# Fitting a minibinder to a bacterial glyoxalase-like domain protein

The target, a bacterial glyoxalase-like domain protein: MEGPYHIGVGVEDLEAAIADLEHLGMRFTPIQTRNKPMVGPNGPFDAELRFVYTIDGPPHFELVDAPEGSGLAPTVWHLGYWVKDLKAATKKMTDEGATVTLRYDSPDNEPSGFAYLTLPTGVTIELVDEIGRGKLQAMLGH

The starting binder, 63 residues long: MRTKEEKIESGLNALILMIPNSKVFGIDKEILKQALQIQIIIAKRNGVDTDIDEAIKELEEKF

Backbone model:
């Protein structure tokens, strides 16, 4: 399996985290905002995702805004992988004991676009349909 | 319902697992060590510093 293209990190104050990490020499995309219908452990919900990627990579660090009350933890959260066949990759991992903990709220209730899976060890993996590579390139200024 | 401290510690616990097993995850240990630096910054901003610093030192001693 190809290595991860990003490491997802929840931060309580996205703008402050960007400033702190820029002090270490990291460079980031402009802040991106996406509204996505999702399904989590308590059922469907609409998410407002605010995030940045490091310019350098792969792998990139993805900082995701995780303010108090958001349900996201302000910590290193997940490894993100491109996959050619999201449904097959998701099934393989769930057959091996992973649990889908967050996904796009698709009409057929099947993985679409991406899926977050938590392994029995507690590590979270994001599988992302590789058709989305162009969106990442656009965020990076390509 | 996890406290902020417990949530931050869960990220450290994931790093403690991932770094010795970096090949299983397809990631360079040096990238995960950079993730440790980010975790320290996050923890300090959230006022969670002693247990995380000590755990990170233990992890580095094992490598």
């Amino acid at each position: 399996m190809e290595g991860p293209y990003h490491i997802g990190v929840g931060v309580e104050d996205l703008e402050a985290a960007i400033a702190d990490l820029e002090h270490l020499g990291m460079r980031f995309t402009p802040i991106q905002t996406r509204n996505k219908p999702m399904v989590g452990p308590n059922g469907p919900f609409d998410a407002e995702l605010r995030f940045v990627y490091t310019i350098d990579g792969p792998p990139h660090f993805e900082l995701v805004d995780a303010p108090e009350g958001s349900g996201l933890a302000p910590t290193v959260w997940h490894l993100g992988y491109w996959v050619k066949d999201l449904k097959a990759a998701t099934k393989k991992m769930t057959d091996e004991g992973a649990t889908v903990t967050l996904r796009y709220d698709s009409p057929d209730n099947e993985p679409s676009g991406f899926a977050y899976l938590t392994l029995p060890t507690g590590v979270t993996i994001e599988l992302v349909d590789e058709i989305g590579r162009g969106k990442l390139q656009a965020m990076l200024g390509h | 319902m996890r406290t902020k401290e417990e949530k931050i510690e869960s990220g450290l616990n994931a790093l403690i697992l991932m770094i010795p097993n970096s090949k299983v995850f397809g990631i360079d240990k040096e990238i995960l060590k950079q993730a440790l630096q980010i975790q320290i910054i996050i923890a300090k901003r959230n006022g969670v510093d002693t247990d995380i610093d000590e755990a990170i030192k233990e992890l580095e001693e094992k490598f």

## The site

The target offers a largely hydrophobic surface of strands, including Ile7, Phe61, Leu79 and Val123, bordered by loops and by a helical stretch carrying Asp20 and Leu21. The binder has three helices and meets this surface with helix 1, helix 2 and the loop between them. All structures and binding outcomes here are computed, and none has been measured. Mutations are always in the binder, and each candidate is built from the best design so far and compared with it.

## Helix 1 and the target's strands

The first candidate changes Ile8 to Leu, Leu17 to Gln and Gln34 to Lys. Ile8 grazes target Pro74 and Thr75, Leu17 rests on target Thr121 and Val123, and Gln34 lies against target Phe61. Swap these in and the binder is predicted to end up weaker. Leu8 makes no lasting contact, Lys34 keeps Phe61, and Gln17 retains only Val123. A polar amide may suit that patch poorly, though any of the mutations could be responsible.

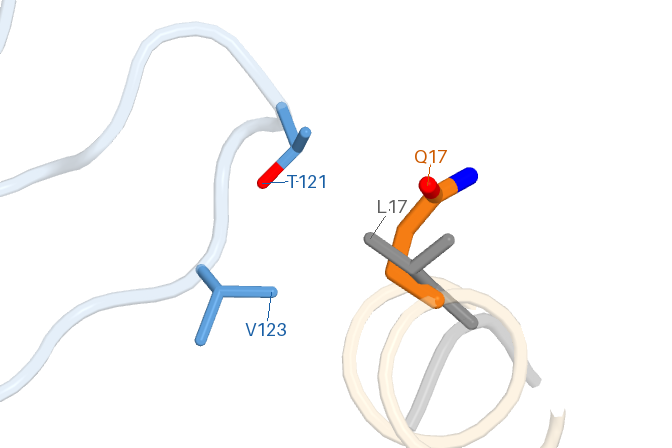
Leu17 to Gln beside target Thr121 and Val123, with the old side chain in gray, the new one in orange and target residues in blue. Only one of the repeated predictions is pictured each time, with dashes for its possible hydrogen bonds; a bond that most other predictions lack is treated as absent in the text.

The next candidate isolates Ile8 to Leu, at that light contact with target Pro74 and Thr75. Taken alone, it is expected to bind far less tightly, and no reliable bound arrangement emerges. Moving a side-chain branch might disturb the binder's own packing, but the contacts explain neither the size of the loss nor why the same mutation fares less badly in company.

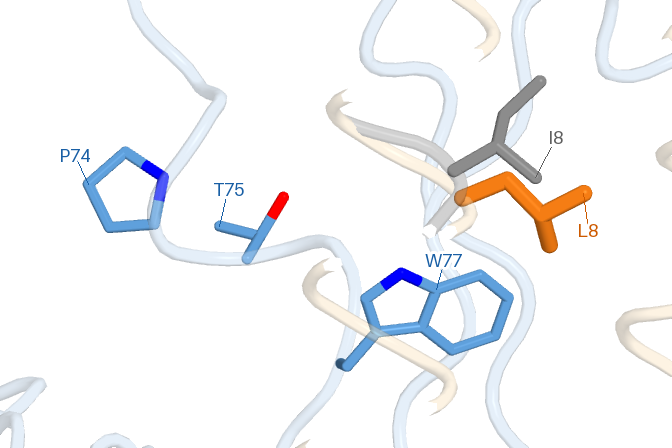
Ile8 to Leu near target Pro74, Thr75 and Trp77.

Leu17 to Ile comes paired with Glu61 to Ser. Leu17 sits on target Thr121 and Val123, while Glu61, in helix 3, has no regular target partner. Predicted affinity is higher, and both mutations are carried forward. Ile17 touches the same residues, and Ser61 stays clear of the target. Isoleucine may fit the patch more snugly, or removing a charge may help indirectly; the contacts cannot decide.

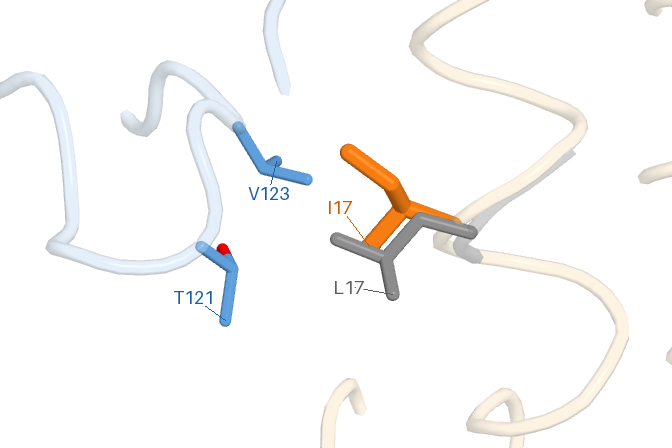
Leu17 to Ile against target Thr121 and Val123.

## The loop and the end of helix 2

Now Arg2 changes to Glu, Phe25 to Tyr and Arg45 to Phe. Arg2 brushes target Glu68 and Ala73. Phe25, in the loop, covers target Leu79 and Val123 and forms a backbone hydrogen bond to target Tyr81, while Arg45 makes a salt bridge with target Asp20. This candidate shows much poorer binding in the prediction. Tyr25 preserves the loop's contacts, but Glu2 loses touch, and Phe45 lies against Asp20 with no charge to offer. The missing salt bridge is a plausible cause.

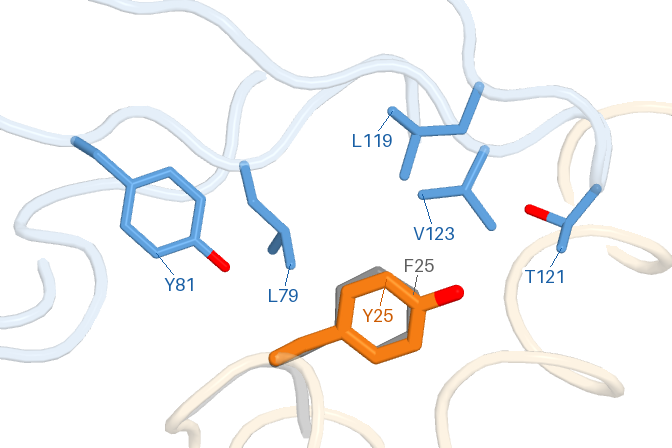
Phe25 to Tyr among target Leu79, Tyr81, Leu119, Thr121 and Val123.

Another candidate takes Arg2 to Met, Ile27 to Val and Arg45 to Glu. The arginines have the contacts just described, and Ile27 nestles against target Pro4 and Ile7. With these swaps, the modelled binder ends up far weaker. Met2 finds no stable partner, the shorter Val27 loses Ile7, and Glu45 brings a negative charge close to Asp20. Repulsion and reduced hydrophobic contact probably both count.

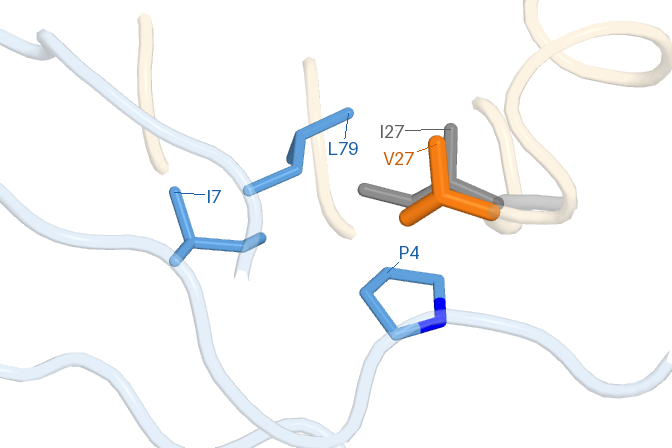
Ile27 to Val near target Pro4, Ile7 and Leu79.

Next come Met18 to Val, Phe25 to Gln and Gln39 to Arg. Met18 and Phe25 share target Leu79, Phe25 also contacts target Val123 and Tyr81, and Gln39 skims target Trp77. Taken together, the mutations are expected to loosen binding greatly. The complex is too uncertain to assign new contacts. Shortening one hydrophobic side chain and making its partner polar could leave Leu79 poorly covered, although Arg39 may also contribute.

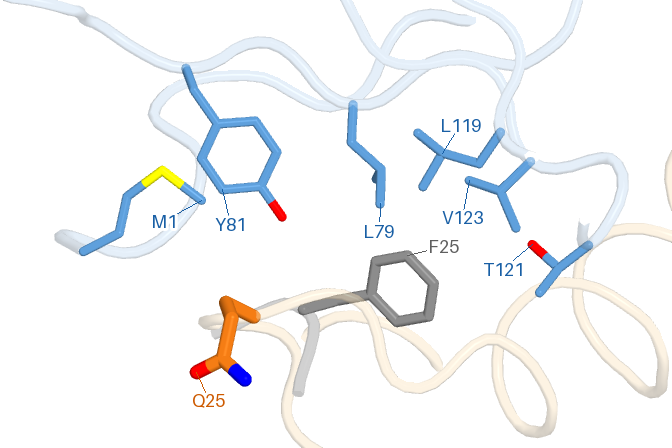
Phe25 to Gln with target Leu79, Tyr81 and Val123 among the surrounding residues.

## The contact faces of helices 1 and 2

This candidate combines Ala14 to Phe, Ile38 to Lys and Ile41 to Val. Ala14 just reaches target Trp77, Ile38 fits among target Leu21, Met26 and Phe61, and Ile41 leans on target Asp20 and Leu21. Computed affinity is far lower, again without a dependable placement on the target. Lysine would bring charge into a hydrophobic cluster, where shedding water is costly, and phenylalanine may need more room than position 14 has.

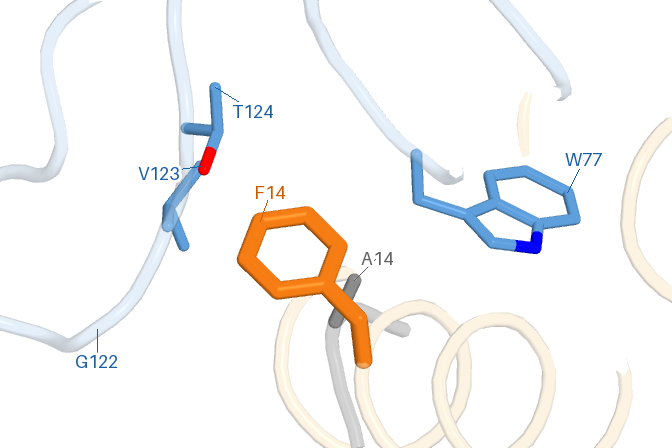
Ala14 to Phe near target Trp77, Gly122, Val123 and Thr124, with the candidate overlaid on the earlier design's pose.

In helix 1, Ser10 changes to Met, Gly11 to Tyr and Met18 to Tyr. The first two lightly touch target Trp77, and Met18 contacts target Leu79. The candidate shows much poorer predicted binding. The binder shifts: Met10 meets target Pro74, Tyr11 grazes target Pro74 and Thr75, and Ile17 leaves target Thr121. Tyr18 keeps Leu79, reaches target Val123 and hydrogen bonds to the backbone of target Trp77 and Thr124. The added bulk seems to displace the helix, so new hydrogen bonds need not signal a better fit.

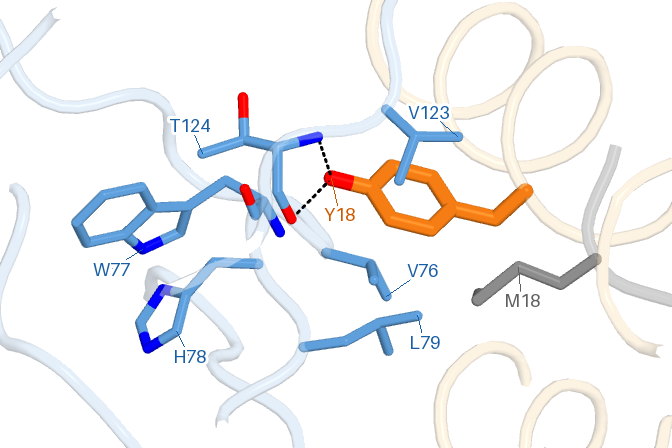
Met18 to Tyr beside target Trp77, Leu79, Val123 and Thr124.

On helix 2, Ile41 changes to Ala and Ile42 to Met. Ile41 rests on target Asp20 and Leu21, and Ile42 on target Val11. Make both swaps and the binder is predicted to be weaker. Met42 keeps Val11 and extends to target Ala17 and Leu21, but Ala41 hardly reaches Leu21. The methionine's extra reach apparently fails to make up for the surface lost next door.

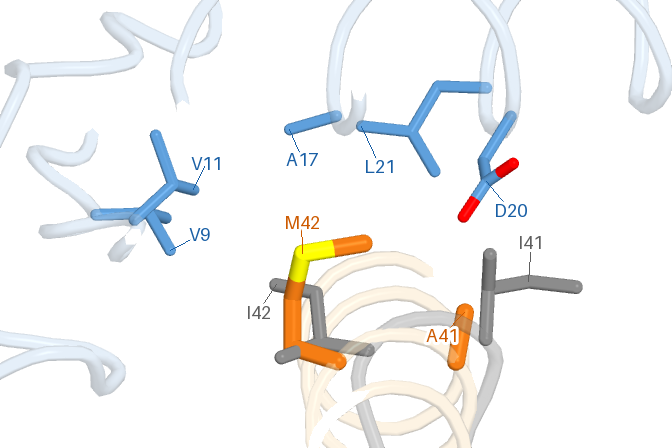
Ile42 to Met and Ile41 to Ala facing target Val9, Val11, Ala17, Asp20 and Leu21.

The following candidate carries Lys7 to His, Val24 to Phe and Gln39 to Ile. Lys7 forms a salt bridge with target Glu12, hydrogen bonds to the backbone of target Ala66 and lies on target Val76. Val24 has no persistent contact, and Gln39 only skims target Trp77. As a set, these are expected to bind more tightly, and all three are kept. His7 hydrogen bonds to Glu12, lies against it and Val76, and makes a backbone hydrogen bond to Trp77. Phe24 brushes target Met1, and Ile39 settles on Trp77. Covering the tryptophan ring with a nonpolar side chain could explain the gain, as could the fit of the histidine.

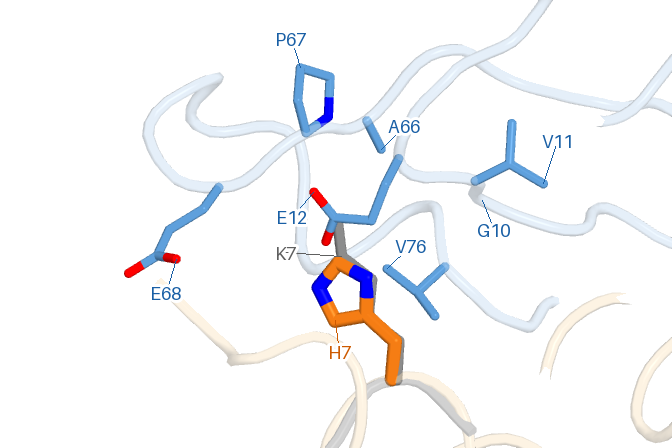
Lys7 to His with target Gly10, Glu12, Ala66 and Val76 among its neighbors.

## Around the target's Asp20 and Phe61

Ser10 to Gly is tried with Ile41 to Glu. Ser10 grazes target Val76 and Trp77, and Ile41 now spans target Asp20, Leu21 and Leu24. Predicted affinity is lower. Gly10 still grazes Trp77, and Glu41 keeps the leucines but leaves Asp20. Nearby, Arg45 loses its salt bridge and Ile42 loses target Val11. An acid beside Asp20 may upset this edge of the site, while glycine may destabilize helix 1.

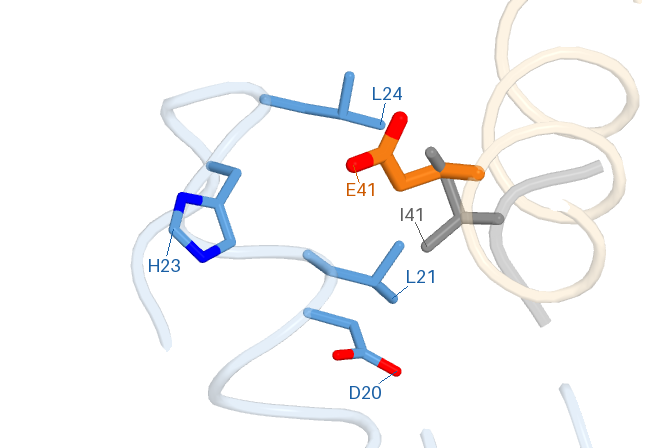
Ile41 to Glu near target Asp20, Leu21, His23 and Leu24.

Gln34, which lies against target Phe61, changes to Met on its own. The candidate shows poorer binding in the prediction. Met34 keeps Phe61, but Lys4 loses target Glu12 and Ile42 loses target Val11. These distant losses hint at a small change in how the binder sits, and a more hydrophobic side chain brings no evident benefit here.

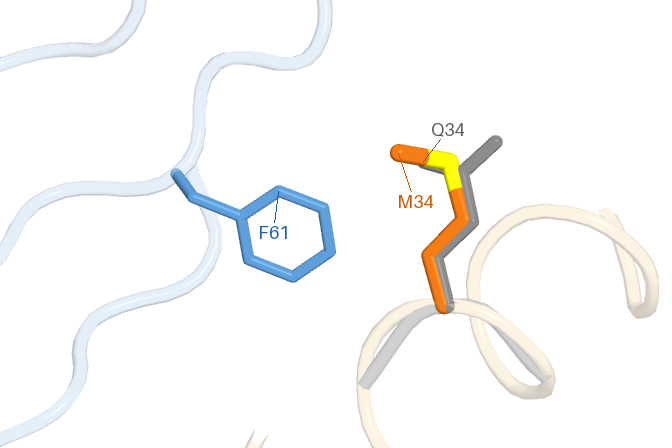
Gln34 to Met against target Phe61.

One turn earlier, Ile31 rests on target Pro59. Swap Ile31 to Leu and the modelled binder ends up weaker. Leu31 retains Pro59 and adds target Ile7 and Phe61, so the contacts do not account for the loss. Touching more residues is no guarantee of a comfortable fit.

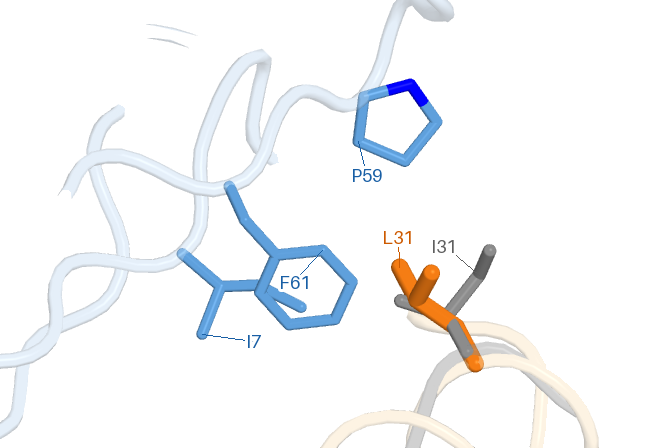
Ile31 to Leu among target Ile7, Pro59 and Phe61.

## Across the three helices

Lys4 to Arg alters a helix 1 residue that lies along target Glu12. By itself, this mutation is expected to make binding less tight. Arg4 keeps both the positive charge and the contact, leaving no clear reason for the decline.

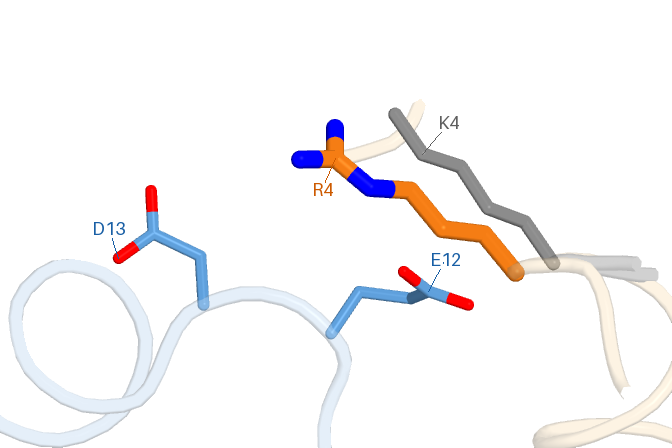
Lys4 to Arg beside target Glu12 and Asp13.

Gly11 to Phe adds a ring where the binder only just meets target Trp77. Computed affinity is far lower, even though Phe11 lies against the tryptophan. Together with the earlier Tyr11 candidate, this suggests that helix 1 passes too close to the target here to accept an aromatic side chain.

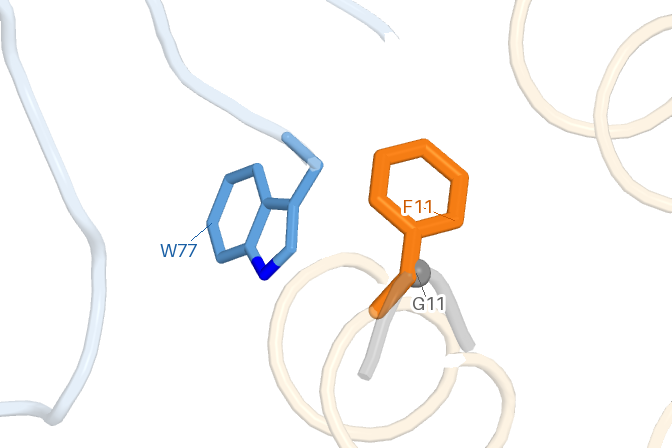
Gly11 to Phe next to target Trp77.

On helix 2, Ile38 changes to Thr, Ile39 to Val and Arg45 to Ala. Ile38 contacts target Leu21 and Phe61, Ile39 covers target Trp77, and Arg45 touches target Ala16 and pairs with target Asp20. This candidate shows much poorer predicted binding. Val39 still meets Trp77, but Thr38 loses Phe61, and Ala45 scarcely reaches Asp20. Giving up hydrophobic contact and the salt bridge together is the likely cost.

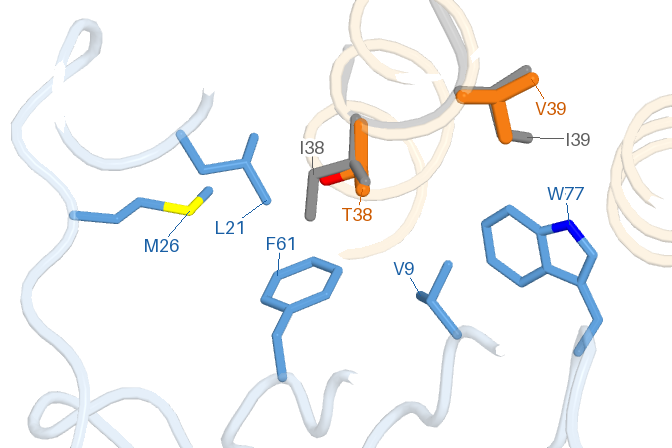
Ile38 to Thr and Ile39 to Val facing target Val9, Leu21, Met26, Phe61 and Trp77.

Ile52, in helix 3, has no lasting contact with the target. Swap Ile52 to Phe and the binder is predicted to end up stronger, so the mutation stays. Phe52 does not engage the target either, yet His7 gains target Gly10, and Ala14 and Met18 both settle on target Trp77. The larger ring may adjust the binder's core so that helix 1 sits better.

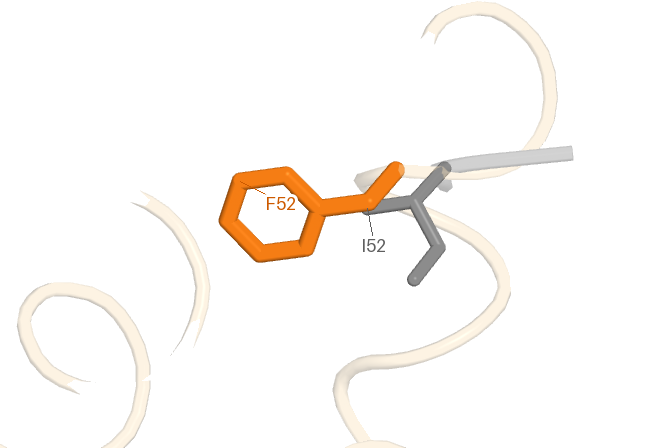
Ile52 to Phe, with no target residue close enough to be drawn.

## What the target wants from a binder

The best design overall carries Lys7 to His, Leu17 to Ile, Val24 to Phe, Gln39 to Ile, Ile52 to Phe and Glu61 to Ser. It is predicted to bind far better than the starting design, with a confidently modelled interface.

Its sequence: MRTKEEHIESGLNALIIMIPNSKFFGIDKEILKQALQIIIIIAKRNGVDTDFDEAIKELESKF

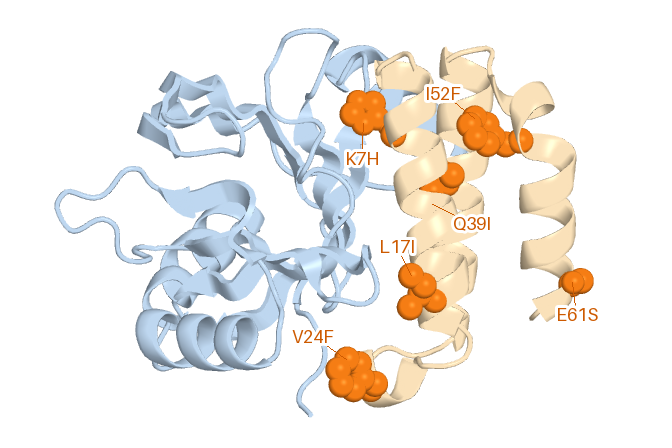
The final complex, with the target in pale blue, the binder in pale orange and side chains that differ from the start as orange spheres.

The predictions favor broad hydrophobic coverage. Binder Ile17, Met18 and Phe25 cover the patch formed by target Leu79, Thr121 and Val123, with the Phe25 backbone bonded to target Tyr81. Binder Ile27 and Ile31 meet target Pro4, Ile7 and Pro59, while binder Ile38, Ile41 and Ile42 line target Val11, Leu21, Leu24, Met26 and Phe61. Target Trp77 is best served by binder Ala14, Met18 and Ile39, with glycine left at position 11.

Among polar residues, the predictions favor binder His7 near target Gly10 and Ala66, Gln34 against target Phe61, and a positive Arg45 opposite target Asp20. Behind the interface, they favor phenylalanine at position 52. Many of these preferences come from grouped mutations and remain inferences.

The predictions argue against aromatic bulk at binder position 11, acids near target Asp20, and smaller or charged replacements in the hydrophobic patches. Even conservative swaps call for care, since Ile8 to Leu, Ile31 to Leu and Lys4 to Arg each lower predicted affinity on their own.